The target was a cupin domain-containing protein from Comamonadaceae, with the sequence METLPTFDEFRTQALARGADEVLERVWAPGTVLELHTHPFDADALVVQGEMWLGEDGRERRLLAGDTFQLPAGKPHTERYGAEGATYWVARRNV

The starting design was a 66-residue minibinder: SEEIRRIIRELEELIRILERAKKEAKRLRDRVTDGEERRRVIRLINGLENAIYIAEIELQHYKSMQ

This is the structural model for those sequences.
Amino acid sequence: METLPTFDEFRTQALARGADEVLERVWAPGTVLELHTHPFDADALVVQGEMWLGEDGRERRLLAGDTFQLPAGKPHTERYGAEGATYWVARRNV
Amino acid sequence: SEEIRRIIRELEELIRILERAKKEAKRLRDRVTDGEERRRVIRLINGLENAIYIAEIELQHYKSMQ
């Protein structure tokens, strides 16, 4: 899509904003990640497929072009659609 | 329970092994000069990151059972 950056553009912008690590995650169809936390801030851009992010007792559907942010320690769930999903994520250690 | 504590210790060791594998894969990435071969190594690194991510979730699950 014309509005999505390339991975290199996403990475360059994220590092300029202080990210410590930038990576691509590819999740298989139907993947379910149960409630968990992680010790870093995450700022992500979905680039392909469909996922549902659960936080604060609610789920929201995310498609290519959608973003999500999770501060360190934020409990969340993830589940992935019938074709999986890919997102790019910038991580910042706290 | 003693069984849960053992599972936790084994998961912690597994994560350490995966982190070491990721570090070695990053060293390989840094040595590869061909663009396509480097992209293949990056895919391996990302796969290792996903494995660590899932293992961390499992570790959290068992720790919550104590």
């Amino acid at each position: 899509m014309e509005t999505l950056p390339t991975f290199d553009e996403f990475r360059t912008q994220a590092l300029a904003r202080g990210a410590d690590e930038v990576l691509e995650r590819v999740w298989a169809p139907g993947t379910v990640l149960e409630l968990h936390t992680h010790p870093f801030d995450a700022d992500a851009l979905v680039v392909q497929g469909e996922m549902w992010l659960g936080e604060d007792g609610r789920e929201r559907r995310l498609l290519a072009g959608d973003t999500f942010q999770l501060p360190a320690g934020k409990p969340h769930t993830e589940r992935y659609g019938a074709e999986g999903a890919t997102y790019w994520v910038a991580r910042r250690n706290v | 329970s003693e069984e849960i504590r053992r599972i936790i210790r084994e998961l912690e060791e597994l994560i350490r092994i995966l982190e070491r594998a990721k570090k070695e894969a990053k060293r390989l990435r840094d040595r590869v000069t061909d663009g396509e071969e480097r992209r293949r190594v990056i895919r391996l690194i990302n796969g290792l990151e996903n494995a660590i991510y899932i293992a961390e979730i499992e570790l959290q699950h068992y720790k919550s059972m104590q």

The site comprised target strands bearing Glu21, Leu23, Arg25, Trp27, Leu33, Glu78 and Arg91, and a loop bearing His36 and His38. The binder met it mainly through Glu49, Asn50, Tyr53, Ile54 and Ile57 on its second helix. All structures and effects described here came from computational prediction, not measurement. Each mutant was made from, and compared with, the incumbent, the best design so far.

The first mutant, p.Asn46Arg with p.Tyr53Gln, was a much poorer predicted binder. Binder Tyr53 had lain against target Arg25, Trp27, Leu33 and His38 and hydrogen-bonded to His36 and Glu78. Losing that ring was a plausible cause, but the mutant could not be placed reliably, and the bulkier Arg46 may have contributed.

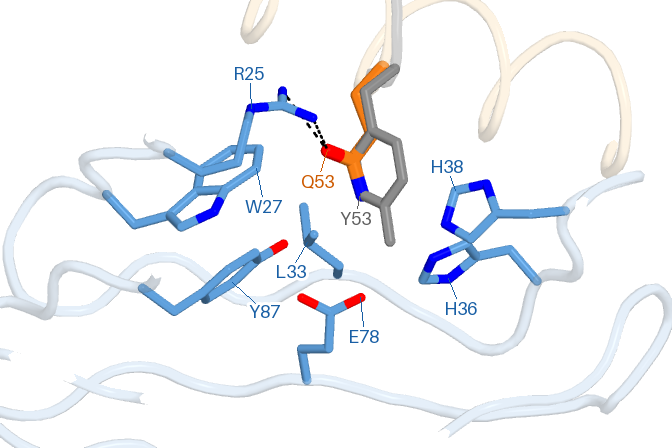
The p.Tyr53Gln change near target Arg25, Trp27 and His36, with the old side chain gray, the new one orange and target residues blue. The close-ups each come from a single predicted structure, whose polar contacts are dashed; a bond that most other predictions lack is treated as absent in the text.

With p.Asn50Trp and p.Ile57Tyr, predicted affinity fell steeply. Binder Asn50 had hydrogen-bonded to target Arg25 and the Val26 backbone, while Ile57 rested on target Leu33 and His36. No convincing complex emerged, perhaps because the large rings did not fit.

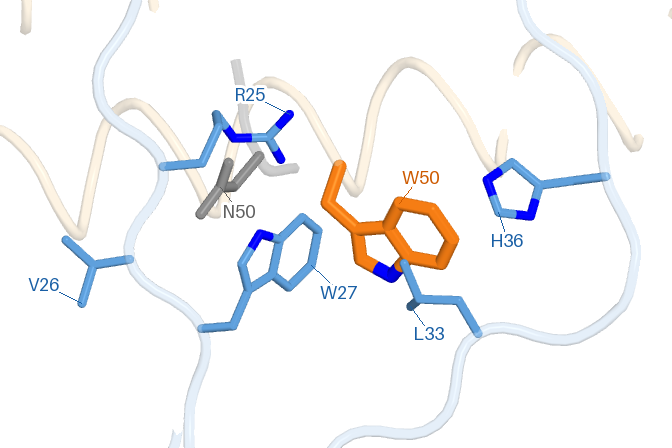
The p.Asn50Trp change near target Arg25, Val26 and Trp27.

On its own, p.Asn46Ser lowered predicted affinity. Serine, like the asparagine it replaced, only grazed the target strand around Glu24. However, binder Glu49 lost its salt bridges to target Arg25 and Arg91, suggesting an indirect cost.

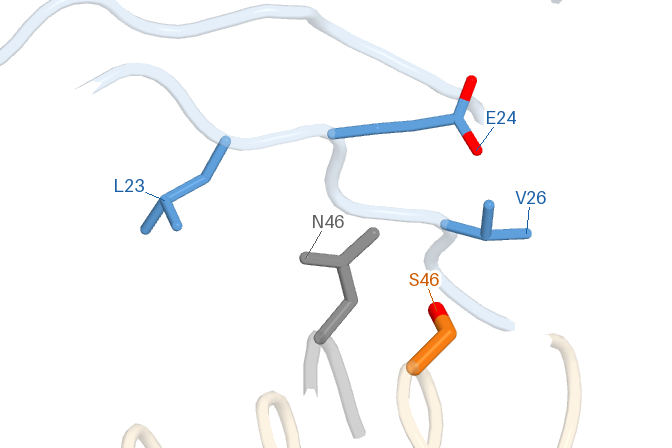
The p.Asn46Ser change near target Leu23, Glu24 and Val26.

Computed binding went down with p.Ile45Val and p.Tyr53Asp. Binder position 45 made no lasting contact either way. Asp53 paired with target Arg25 and touched Trp27, but lacked tyrosine's reach to the histidines, and binder Glu49 lost its own bridge to Arg25.

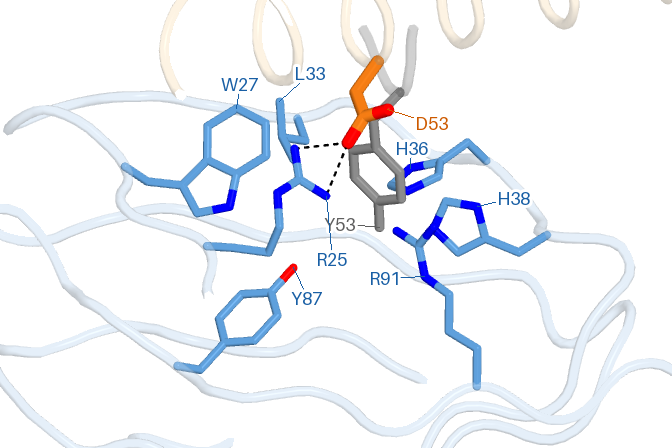
The p.Tyr53Asp change near target Arg25, Trp27, His36 and His38.

The p.Glu49Asp mutant was a better predicted binder and became the incumbent. Aspartate kept glutamate's contact with target Leu23 and its salt bridges to Arg25 and Arg91, while binder Lys22 gained a bridge to target Glu21. The acid, shorter by a methylene group, may have let the helices settle more favorably.

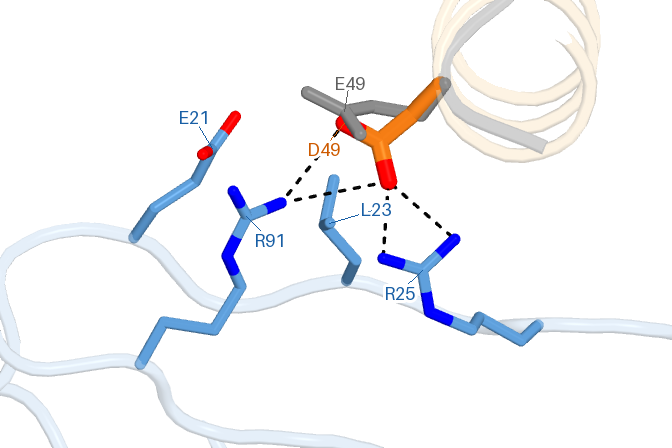
The p.Glu49Asp change near target Glu21, Leu23, Arg25 and Arg91.

Combining p.Asn46Ser with p.His61Arg made predicted affinity much lower. Binder Ser46 hydrogen-bonded to the backbone of target Glu24, but Arg61 lost the bond that histidine had made to target Glu34. Binder Arg29 also approached the like-charged target Arg11. These shifts did not readily explain so large a fall.

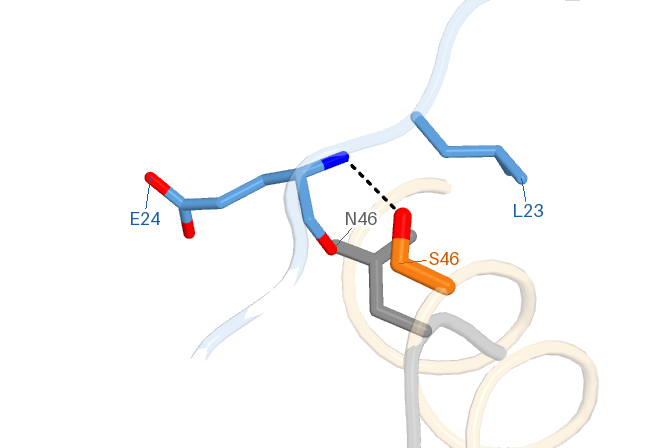
The p.Asn46Ser change near target Leu23 and Glu24.

Combining p.Asn46Ser with p.Tyr53Glu increased predicted affinity, and both changes were carried forward. Binder Ser46 now hydrogen-bonded to the backbone of target Val26. Glu53 gave up tyrosine's contacts with target Trp27 and Leu33, but formed a salt bridge to Arg25 and hydrogen bonds to His36 and His38, despite the nearby acid Glu78. Glutamate apparently spanned a distance that aspartate had not, although its contribution was not isolated.

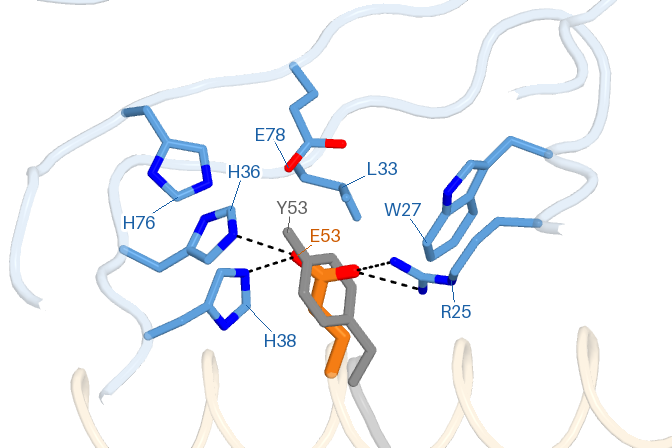
The p.Tyr53Glu change near target Arg25, His36, His38 and Glu78.

The p.Lys26Leu change left predicted affinity about the same and was not kept. Leucine could not form lysine's salt bridge to target Glu21. New links may have compensated: binder Arg29 to the target Val22 backbone, binder Asp30 to target Arg11, and binder Arg43 to target Glu24.

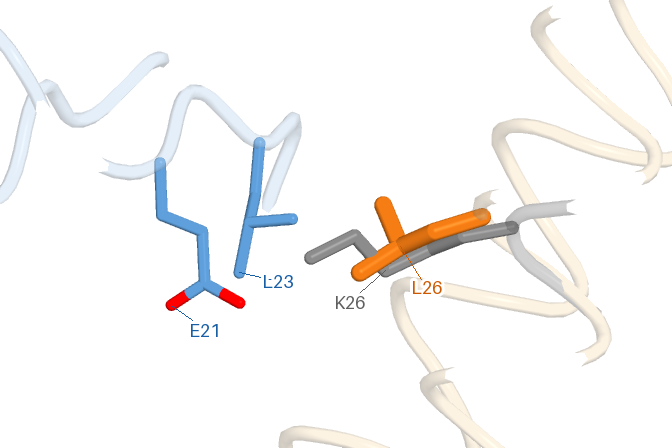
The p.Lys26Leu change near target Glu21 and Leu23.

Made alone, p.Asn50Trp sharply decreased predicted affinity. The mutant had no dependable binding position, and this time no other change shared the blame. An indole was probably too large for the place where binder Asn50 bonded to target Arg25 and Val26 and lay against Trp27.

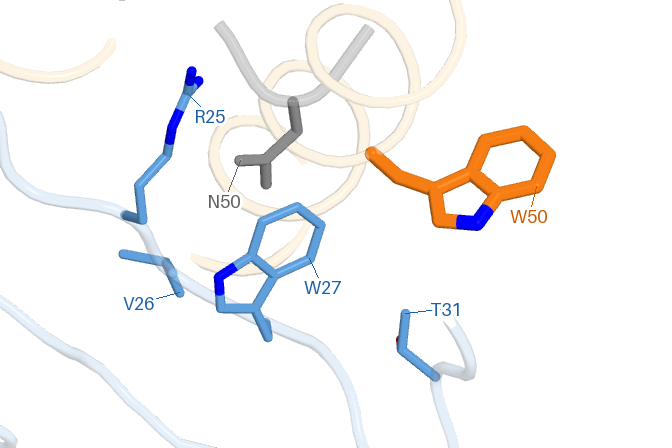
The p.Asn50Trp change near target Arg25, Val26, Trp27 and Thr31.

The mutant carrying p.Asn50His and p.Ile57Val was a far poorer predicted binder. Binder His50 still touched target Arg25 and Trp27 but made none of asparagine's hydrogen bonds, and Ser46 lost its bond to target Val26. The shorter Val57 kept target His36 but missed Leu33. Either change could have loosened the fit.

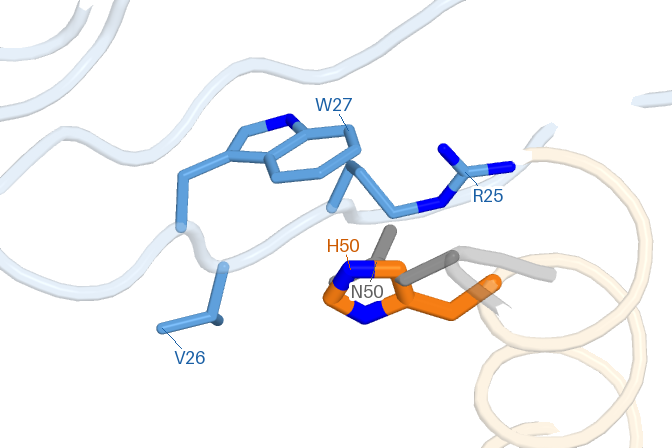
The p.Asn50His change near target Arg25, Val26 and Trp27.

Together, p.Ile42Val, p.Arg43Asn, p.Asp49Glu and p.Glu53Asp sent computed binding far down. Binder Val42 and Asn43 only skimmed the target. Glu49 bridged to target Arg91 but no longer to Arg25, and Asp53 held Arg25 but lost His36 and His38. This again suggested that each acid's length mattered.

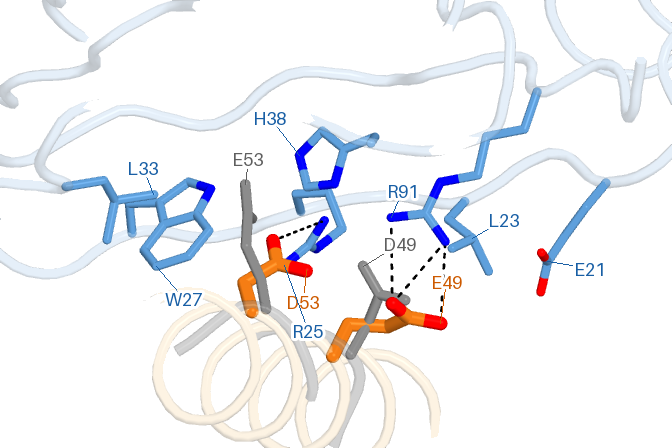
The p.Asp49Glu and p.Glu53Asp changes near target Arg25, His38 and Arg91.

With p.Ile42Val and p.Arg43Lys, predicted affinity was essentially unchanged, and the incumbent stayed. Valine made less contact with target Glu24 than isoleucine had, and lysine brushed target Val26 as arginine had. This tolerance suggested that Val42 had not driven the preceding loss.

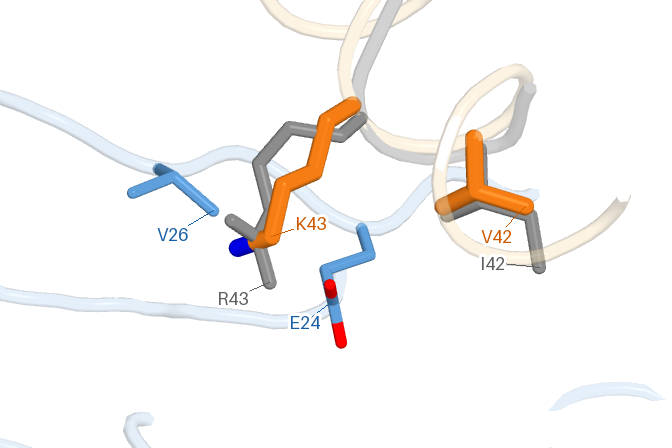
The p.Ile42Val and p.Arg43Lys changes near target Glu24 and Val26.

Predicted affinity was far lower for p.Arg43Gln, p.Asp49Ser, p.Asn50Asp and p.Glu53Lys together. No trustworthy complex was obtained. The binder had lost both acids that paired with target Arg25, and Lys53 would have brought a positive charge toward it, but the individual effects could not be separated.

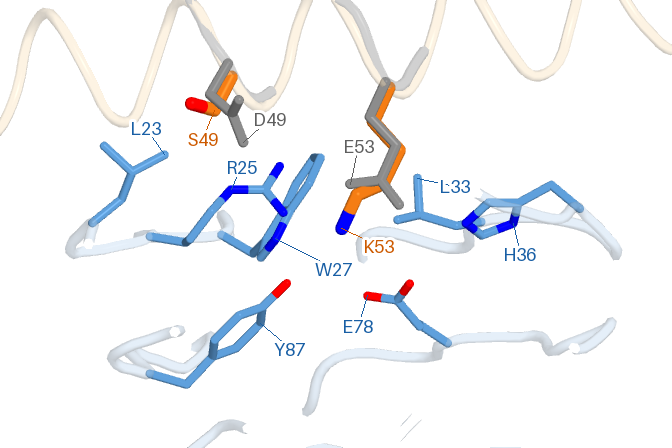
The p.Glu53Lys and p.Asp49Ser changes, overlaid on the earlier design's pose near target Leu23, Arg25 and His36.

Predicted affinity was higher with p.Glu10Leu, p.Lys26Leu, p.Glu56Gln and p.His61Arg, and this mutant became the incumbent. Binder positions 10, 56 and 61 had no persistent target contact before or after, and Leu26 again gave up the bridge to target Glu21. Binder Arg29 gained contacts with target Phe7 and the Val22 backbone, and Asp30 paired with target Arg11. Similar links had accompanied Leu26 alone without benefit, so the contacts did not fully explain the gain.

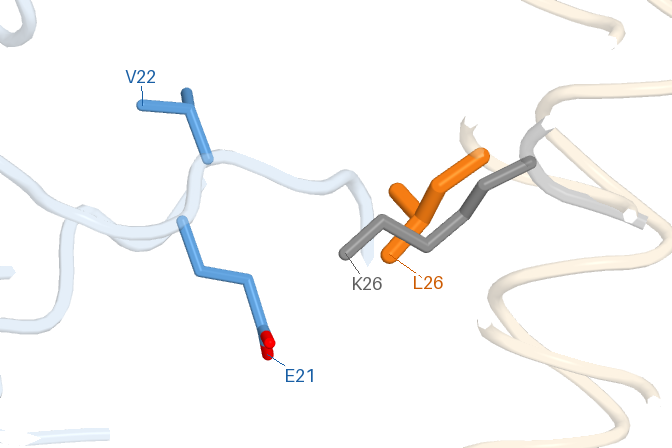
The p.Lys26Leu change near target Glu21 and Val22.

The combination of p.Ser46Arg, p.Asp49Trp, p.Asn50Glu and p.Ile57Phe greatly decreased predicted affinity. The mutant could not be positioned with any certainty. Every replacement was larger, and together they probably crowded the interface, besides removing the charge that binder Asp49 had offered target Arg25 and Arg91.

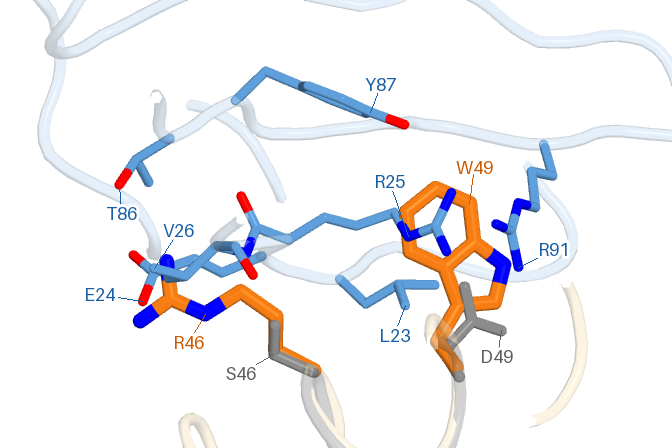
The p.Asp49Trp and p.Ser46Arg changes, overlaid on the earlier design's pose near target Arg25, Val26 and Arg91.

Computed binding went down steeply with p.Arg43Met, p.Ser46Thr, p.Glu53Met and p.Ile54Leu. Binder Thr46 kept the bond to the target Val26 backbone, but Met43 lost a salt bridge to target Glu24, and Leu54 left target Trp27. Met53 lay against target His38 and Phe40 without glutamate's polar bonds. Hydrophobic contact apparently did not repay these losses.

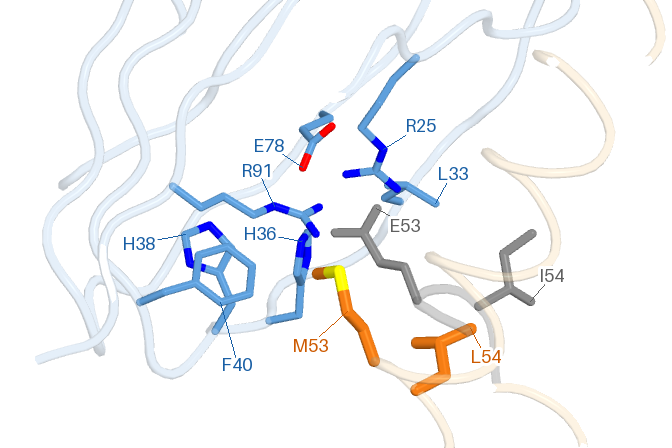
The p.Glu53Met and p.Ile54Leu changes near target Arg25, His36, His38 and Phe40.

The best design carried p.Glu10Leu, p.Lys26Leu, p.Asn46Ser, p.Glu49Asp, p.Tyr53Glu, p.Glu56Gln and p.His61Arg. It was a far better predicted binder than the starting design, with a confidently modelled interface. Its sequence was SEEIRRIIRLLEELIRILERAKKEALRLRDRVTDGEERRRVIRLISGLDNAIEIAQIELQRYKSMQ

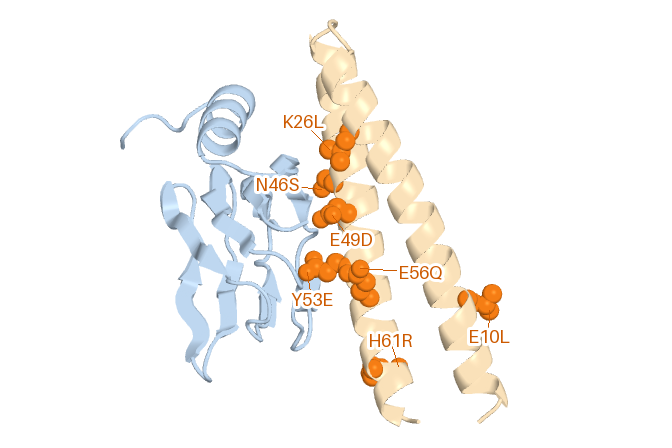
The final complex, with the target pale blue, the binder pale orange and side chains that differ from the start as orange spheres.

The predictions favored a binder that surrounded target Arg25 with well-sized polar side chains: a short acid at 49, also reaching target Arg91; asparagine at 50, also bonding to the target Val26 backbone; and a longer acid at 53, also reaching target His36 and His38. Serine at 46 suited the Val26 backbone, but featured in a gain only alongside Glu53. Binder Ile54 and Ile57 supplied nonpolar contact with target Trp27 and Leu33, respectively. At the margins, binder Lys22, Asp30, Arg38 and Arg43 complemented target Glu21, Arg11, Asp8 and Glu24, in that order. The predictions most clearly disfavored tryptophan at 50. From combined changes, they also argued against bulky residues at 46, 49 and 57, and against a shorter, hydrophobic or positive replacement for Glu53.